# Antibody Fv variants against IscA

The target is the Fe-S cluster assembly iron-binding protein IscA from Actinomycetes.

Target sequence: MLVFTPTAIEVVRTITSAEGVPDGSGLRIAATTDGGQPGALEMSITPGPEEDDQVLAGEGTHVFLDPLAAVYLDDKILDAEVTDDGQVAFALGEQQQDQTPEAQA

Starting Fv, with each chain numbered sequentially: VH: EVQLVQSGAEVKKPGSSVKVSCKASGGTFSEFLISWVRQAPGQGLEWMGVIQVFFSPTNYAQKFQGRVTITADESTSTAYMELSSLRSEDTAVYYCARDSPEALSSFAFDYWGQGTLVTVSS VL: NFMLTQPHSVSESPGKTVTISCTRSSGSITSSYVQWYQQRPGSAPTTVIYDDNKRPSGVPDRFSGSIDSSSNSASLTISGLKTEDEADYYCQSYSVSNQELVFGGGTKLTVL

The two are predicted to dock like this:
Amino acid sequence: MLVFTPTAIEVVRTITSAEGVPDGSGLRIAATTDGGQPGALEMSITPGPEEDDQVLAGEGTHVFLDPLAAVYLDDKILDAEVTDDGQVAFALGEQQQDQTPEAQA
Amino acid sequence: EVQLVQSGAEVKKPGSSVKVSCKASGGTFSEFLISWVRQAPGQGLEWMGVIQVFFSPTNYAQKFQGRVTITADESTSTAYMELSSLRSEDTAVYYCARDSPEALSSFAFDYWGQGTLVTVSS
Amino acid sequence: NFMLTQPHSVSESPGKTVTISCTRSSGSITSSYVQWYQQRPGSAPTTVIYDDNKRPSGVPDRFSGSIDSSSNSASLTISGLKTEDEADYYCQSYSVSNQELVFGGGTKLTVL
Repeated sequence: MLVFTPTAIEVVRTITSAEGVPDGSGLRIAATTDGGQPGALEMSITPGPEEDDQVLAGEGTHVFLDPLAAVYLDDKILDAEVTDDGQVAFALGEQQQDQTPEAQA
Repeated sequence: EVQLVQSGAEVKKPGSSVKVSCKASGGTFSEFLISWVRQAPGQGLEWMGVIQVFFSPTNYAQKFQGRVTITADESTSTAYMELSSLRSEDTAVYYCARDSPEALSSFAFDYWGQGTLVTVSS
Repeated sequence: NFMLTQPHSVSESPGKTVTISCTRSSGSITSSYVQWYQQRPGSAPTTVIYDDNKRPSGVPDRFSGSIDSSSNSASLTISGLKTEDEADYYCQSYSVSNQELVFGGGTKLTVL
């Protein structure tokens, strides 16, 4: 399953509820047609899902995953950061990454 | 401080279903990941699955795929585990546990419910 | 999927040190974090080590965790053994390929 950091949840909530964004809008994550490679993803705000999208919903906040993105993201962590100038950057991490130095033994 | 309080013991017949509840207090429940872990009498721990409360994505252990459903209700701060097509081998104590928010990538539990005994007998 | 193998039981005297092993059958022990849980009879488990070697608040510093990549194992070490340490201990890791948590079979620690 795709896991969201608390920051990513709050960022998605904020950008999909901004002024002028229609009710029911969500963050759509799709595989790029231009990249053609696994892990090439596009993120956009859309007023609703496409027909075959997986829909994730919580407290009026939505994420839409195209079928290829849903498969790719199934083992990822979605994180987000708001930069000093107010821009949003999303980042993907792997679930269960051990950062412990090997020499501890 | 987070607390997880589970529903009471249940006795079930083979072929029926059970739904165990796990009520959270403290913290921000919408941000929780809740796992379910069971322990048959005299046996070890066995992971069943997890839900992230917000957006409600789930993963299930392959052994339970098709028989287990994990859900959450934010309005009552309660997670649920439903196990269907019960067999005598499903007799166990069922625990809910919170995945630590500092270790989302490690699935380390920081709080456990008290456990719910489910007995399946004819 | 991989297995985590623990000794069925270990025993040691009060004041001594015990080490409980947790050996991963396939893939590297270092690909995922290892947690350790203590379970006293009739009680829910509690976490004594997380992320290989970290202690939750309230866990005494006589509990330590380590990783040995050459033997593909994790270890829980309990120094200055007390009678209250008598419990079952479980290691736990994560199967990235199966997206499942894996528990060791458990070790009964007896303090004689």

All structures described here, and all gains, losses and neutral effects, are computed estimates rather than measurements.

Trial 1. VH Q52D changes a glutamine in CDR-H2 that lies against target Val3 and Phe4 and hydrogen bonds to the Phe4 backbone. The mutation is evaluated against the starting design, which is the first baseline, and the predicted effect on binding is strongly unfavorable. No reliable bound arrangement emerges, so the contacts of VH Asp52 are unknown. Aspartate is shorter, negatively charged and lacks the amide's hydrogen bond donor, which probably makes it a poor partner for this stretch of target backbone. VH Gln52 stays.

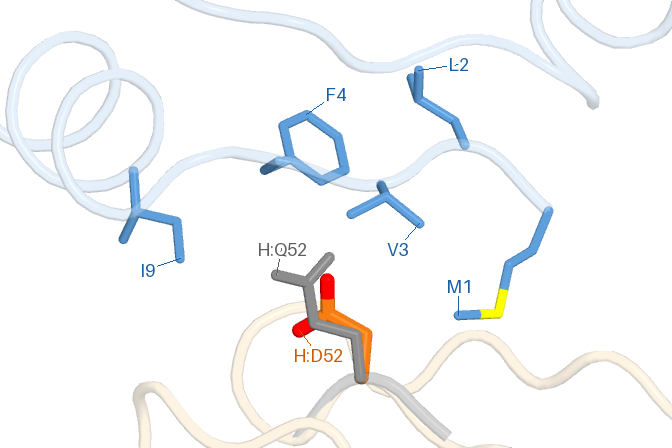
VH Q52D overlaid on the baseline pose, with the old side chain in gray, the new one in orange, and target Met1, Leu2, Val3, Phe4 and Ile9 in blue. Dashes in these pictures mark polar contacts in a single prediction; the description keeps to bonds found in a majority of the models.

Trial 2. VL L101I replaces a CDR-L3 leucine that has no consistent contact with the target. What this variant does to predicted binding, relative to the baseline, is improve it. VL Ile101 has no consistent contact either, but the pose shifts. VH Gln52 gains a hydrogen bond to the backbone of target Leu2, VL Gln99 gains one to the backbone of target Met1, and VH Glu31 meets target Ile9. In exchange, VH Phe55 leaves target Thr61, and the hydrogen bonds from VH Ser105 to target Gln96 and from VL Asp52 to target Thr100 disappear. The benefit appears indirect: branching closer to the backbone may reseat the loop in a way that suits the target's N-terminus. VL L101I joins the baseline.

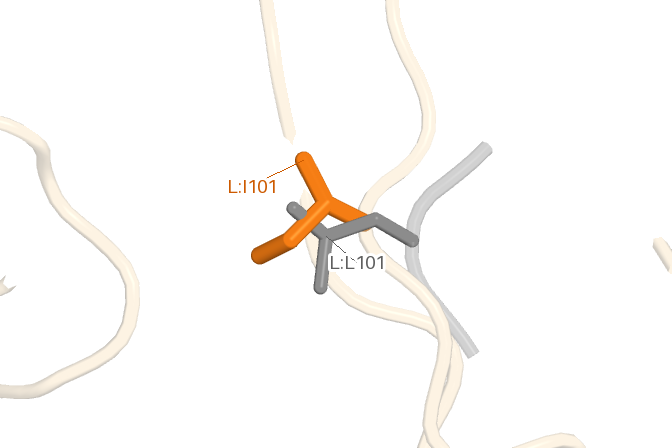
VL L101I, with no target residue near enough to be shown.

Trial 3. VH F54V shrinks a CDR-H2 phenylalanine that spans Ile9 and Arg13 on a target helix and the neighboring target residues Gly58, Glu59 and Thr61. The mutation is predicted to be affinity-neutral. VH Val54 keeps only the contact with target Ile9. Meanwhile VH Phe55 picks up target Gly58 and Thr61, VH Ser30 hydrogen bonds to target Arg13, and framework residue VH Glu74 no longer rests against the like-charged target Glu59. These adjustments plausibly make up for the missing ring. The baseline keeps VH Phe54.

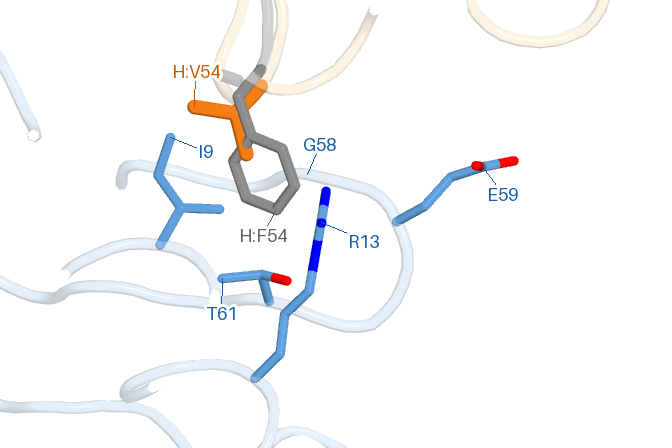
VH F54V beside target Ile9, Arg13, Gly58, Glu59 and Thr61.

Trial 4. VH Q52N shortens the glutamine that now hydrogen bonds to the backbone of target Leu2 and Phe4, while keeping its amide. For this variant, predicted binding is far lower. As with aspartate, the Fv cannot be placed on the target with confidence. Since asparagine is neutral, charge alone cannot explain both results. The likelier common cause is reach, with the amide needing the full length of glutamine to meet the target backbone. The mutation is dropped.

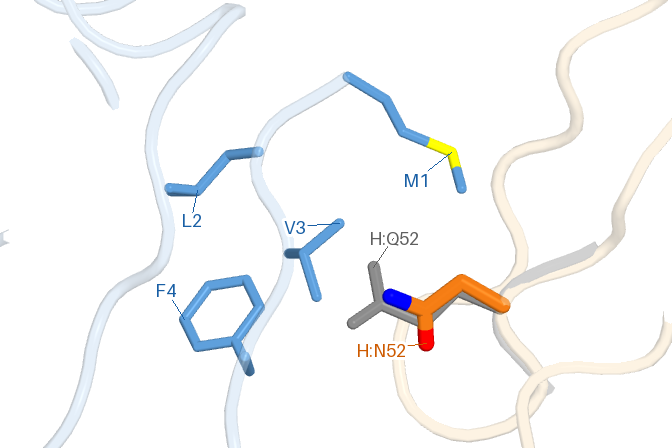
VH Q52N overlaid on the baseline pose, with target Met1, Leu2, Val3 and Phe4.

Trial 5. VL T30S removes a methyl group from a CDR-L1 threonine that only grazes Gln97 and Asp98 in the target's C-terminal tail. With this mutation, computed binding comes out about equal to the baseline. VL Ser30 brushes target Gln97 and Gln99, and elsewhere VH Pro101 comes against target Pro6. The methyl group probably contributes little at such a peripheral site. VL Thr30 is retained.

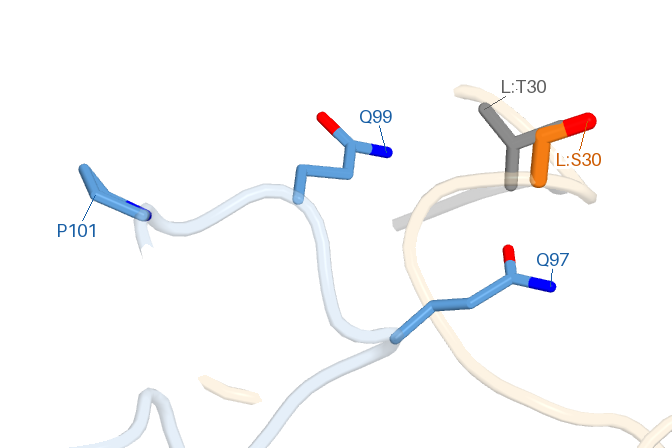
VL T30S near target Gln97, Gln99 and Pro101.

Trial 6. VH L33N puts a polar amide in place of a CDR-H1 leucine that sits against target Val3. The prediction is severely impaired binding. VH Asn33 hardly reaches that valine, and VL Gln99 loses its hydrogen bond to the backbone of target Met1, although VL Ser32 gains contact with target Gln96. Asparagine is close to leucine in size, so the loss probably reflects chemistry: a valine side chain offers an amide nothing to replace its hydrogen bonds with water. The baseline is unchanged.

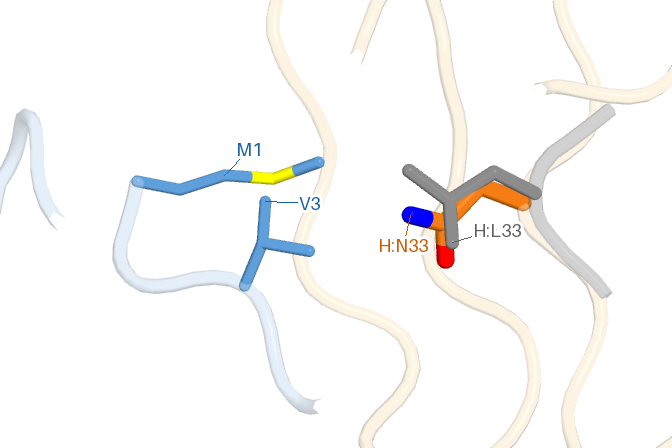
VH L33N with target Met1 and Val3.

Trial 7. VH D99V exchanges a CDR-H3 aspartate, which makes no persistent target contact, for a small hydrophobic residue. When its effect on binding is computed, the call is favorable. VH Val99 also lacks a persistent contact, but other residues in its loop engage. VH Pro101 meets target Pro6, VH Leu104 meets target Val3, and the backbone hydrogen bond between VH Ser105 and target Gln96 returns. Replacing the charge with a branched nonpolar group may help CDR-H3 settle against the target. VH D99V is carried forward alongside VL L101I.

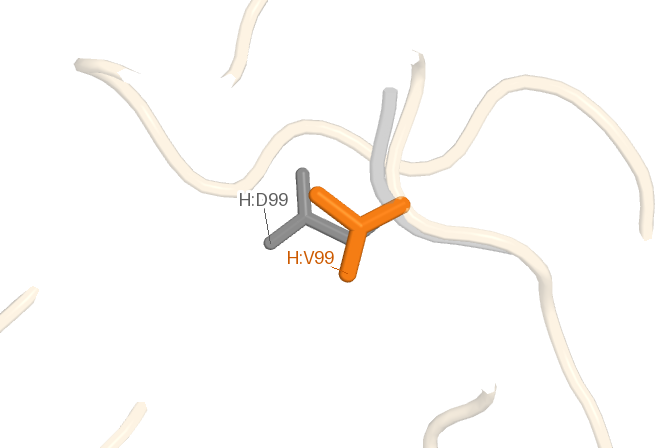
VH D99V, with no target residue close enough to appear.

Trial 8. VL T30I makes the CDR-L1 threonine, now in glancing contact with target Gln97 alone, larger and nonpolar. What this does to modelled binding is essentially nothing. VL Ile30 skims target Gln97 and Gln99, and the other contacts hold. The polar tail seems to offer no hydrophobic surface here for the added carbon to cover. The mutation is not kept.

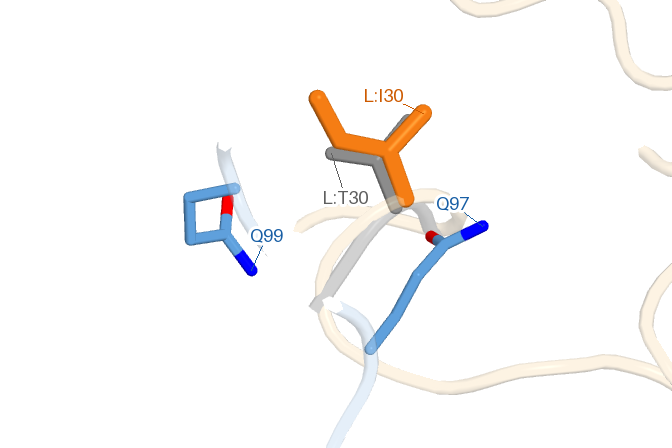
VL T30I near target Gln97 and Gln99.

Trial 9. VH T58W introduces a bulky indole at a CDR-H2 threonine that lightly touches target Met1. The computed result is affinity-reducing. VH Trp58 makes no more than the same marginal contact, while its neighbors rearrange. VH Gln52 gains packing against target Phe4 but loses its hydrogen bond to target Leu2, and VH Phe54 leaves target Glu59. VH Ser30 bonds to target Arg13, and VH Phe55 reaches target Thr61. The large ring may disturb CDR-H2 without adding useful contact of its own. VH Thr58 stays.

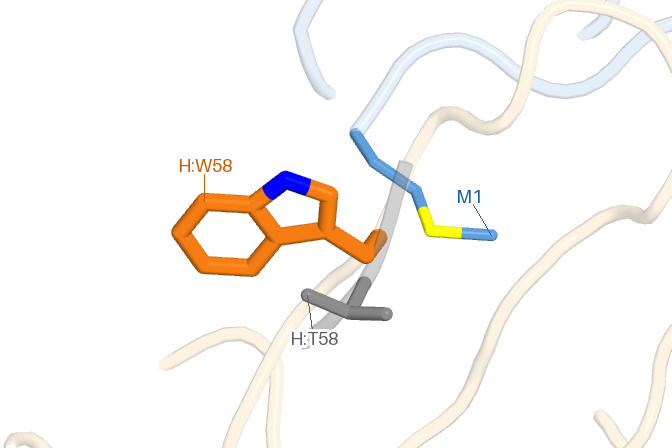
VH T58W beside target Met1.

Trial 10. VL T30L substitutes leucine for the threonine at the fringe of target Gln97. For this mutation, predicted binding holds steady. VL Leu30 has the same faint contact with that glutamine. Serine, isoleucine and leucine all behave like threonine, which suggests that the position is too loosely engaged for polarity or branching to matter. The baseline remains as it is.

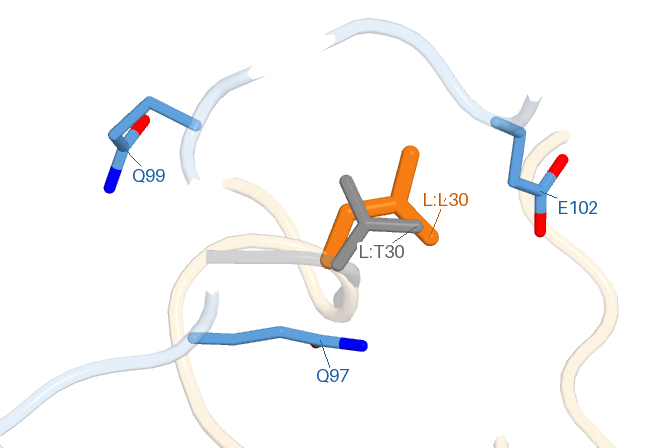
VL T30L near target Gln97, Gln99 and Glu102.

Trial 11. VH L33R places a long, positively charged side chain where leucine covers target Val3. With arginine, modelled binding comes out weaker than for the baseline. VH Arg33 still lies against that valine, but VH Leu104 loses contact with it. VH Phe54 gives up target Gly58 and Glu59 and gains target Phe4, while VH Phe55 gains target Gly58 and Thr61. Arginine's aliphatic stem may partly stand in for leucine, which would fit a milder penalty than asparagine incurs, but both results suggest that polar groups suit this spot poorly. VH Leu33 is retained.

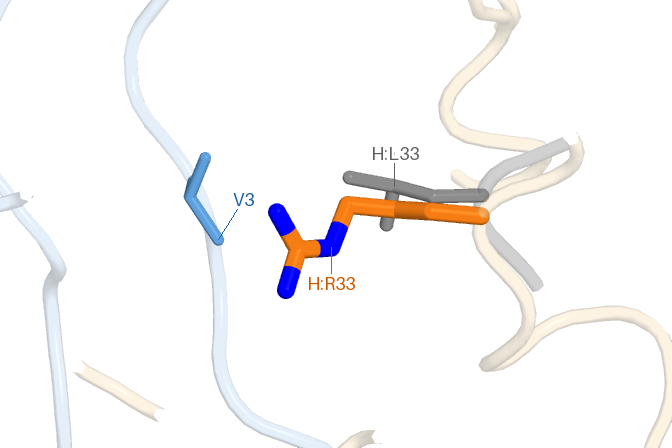
VH L33R beside target Val3.

Trial 12. VH F54Y adds a hydroxyl to the ring that contacts target Ile9, Arg13, Gly58, Glu59 and Thr61. The calculation gives impaired binding to the target. VH Tyr54 hydrogen bonds to target Arg13 and keeps the old contacts except target Glu59. VH Phe55 also gains target Gly58, and VH Phe107 gains target Val3. The contacts do not readily explain the decline, since valine also gives up target Glu59 at no predicted cost. One possibility is that accommodating the hydroxyl costs more than its hydrogen bond returns. The mutation is dropped.

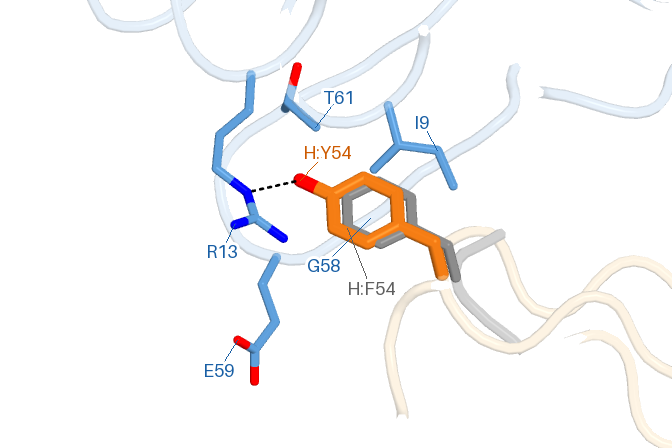
VH F54Y among target Ile9, Arg13, Gly58, Glu59 and Thr61.

Trial 13. VH L104Y enlarges a CDR-H3 leucine that rests on target Val3 and Thr5 and on Ile77 in a target strand. Assessed for its effect on binding, the mutation is predicted to be neutral. VH Tyr104 covers the same residues, with no change elsewhere. The site apparently has room for a ring, but leucine may already supply the useful packing. The baseline keeps VH Leu104.

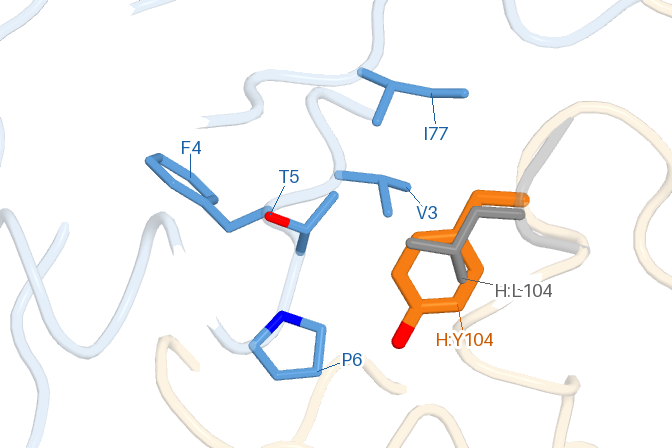
VH L104Y with target Val3, Phe4, Thr5, Pro6 and Ile77.

Trial 14. VH S105D adds a negative charge at a CDR-H3 serine whose backbone hydrogen bonds to the backbone of target Gln96. Relative to the baseline, the variant does next to nothing to expected binding. VH Asp105 makes the same bond. Because the interaction uses main-chain atoms, it probably depends little on which of these side chains is present. VH Ser105 stays.

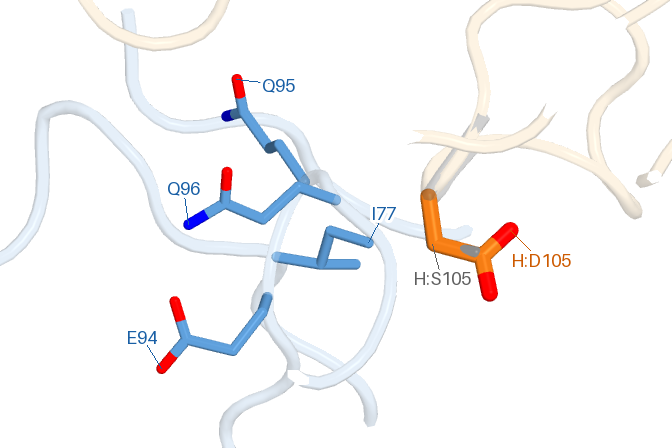
VH S105D near target Ile77, Glu94, Gln95 and Gln96.

Trial 15. VH P57T replaces a CDR-H2 proline that sits against target Met1. The prediction for this mutation is affinity-enhancing. VH Thr57 only brushes target Met1 and Leu56, while VH Gln52 now packs against that methionine. Since the mutated residue's own contact is lighter, the gain may come from releasing proline's backbone constraint and letting CDR-H2 fit the target's N-terminus more closely. VH P57T joins the baseline.

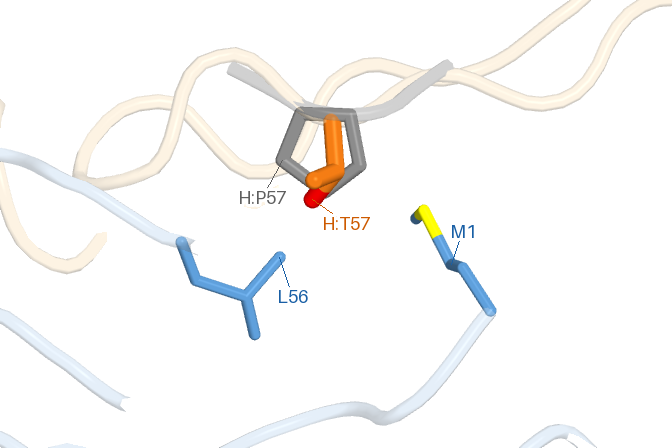
VH P57T beside target Met1 and Leu56.

The best design overall combines VH P57T/D99V with VL L101I. It is predicted to bind far better than the starting Fv, and its interface is modelled with confidence.

Final Fv: VH: EVQLVQSGAEVKKPGSSVKVSCKASGGTFSEFLISWVRQAPGQGLEWMGVIQVFFSTTNYAQKFQGRVTITADESTSTAYMELSSLRSEDTAVYYCARVSPEALSSFAFDYWGQGTLVTVSS VL: NFMLTQPHSVSESPGKTVTISCTRSSGSITSSYVQWYQQRPGSAPTTVIYDDNKRPSGVPDRFSGSIDSSSNSASLTISGLKTEDEADYYCQSYSVSNQEIVFGGGTKLTVL

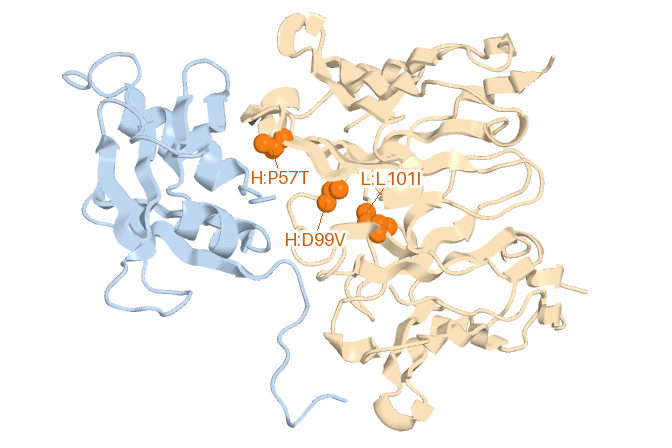
The whole final complex, with the target in pale blue, the Fv in pale orange, and the side chains of VH P57T/D99V and VL L101I as orange spheres.

The predictions favor a binder that holds the target's N-terminal segment by both its backbone and its nonpolar side chains. The most sensitive positions tested are VH 52, which needs glutamine's reach to hydrogen bond to target Leu2 and Phe4, and VH 33, where hydrophobic leucine covers target Val3. Around them, VH Phe54 bridges the target helix and the region around target Gly58, and VH Leu104 covers target Val3, Thr5 and Ile77. Valine is tolerated at VH 54 and tyrosine at VH 104. VH Phe55 lies on target Phe4, Leu56, Ala57 and Val63, and VL Gln99 bonds to target Met1 and Asp74, though neither is tested by mutation.

The predicted gains come from residues with little or no direct contact: threonine at VH 57, valine at VH 99 and isoleucine at VL 101, which probably position the contacting loops. Near the target's polar tail, the substitutions tried at VL 30 and VH 105 make little difference. The changes to avoid, according to the predictions, are a shorter side chain at VH 52, a polar or charged one at VH 33, tyrosine at VH 54 and the bulk of tryptophan at VH 58.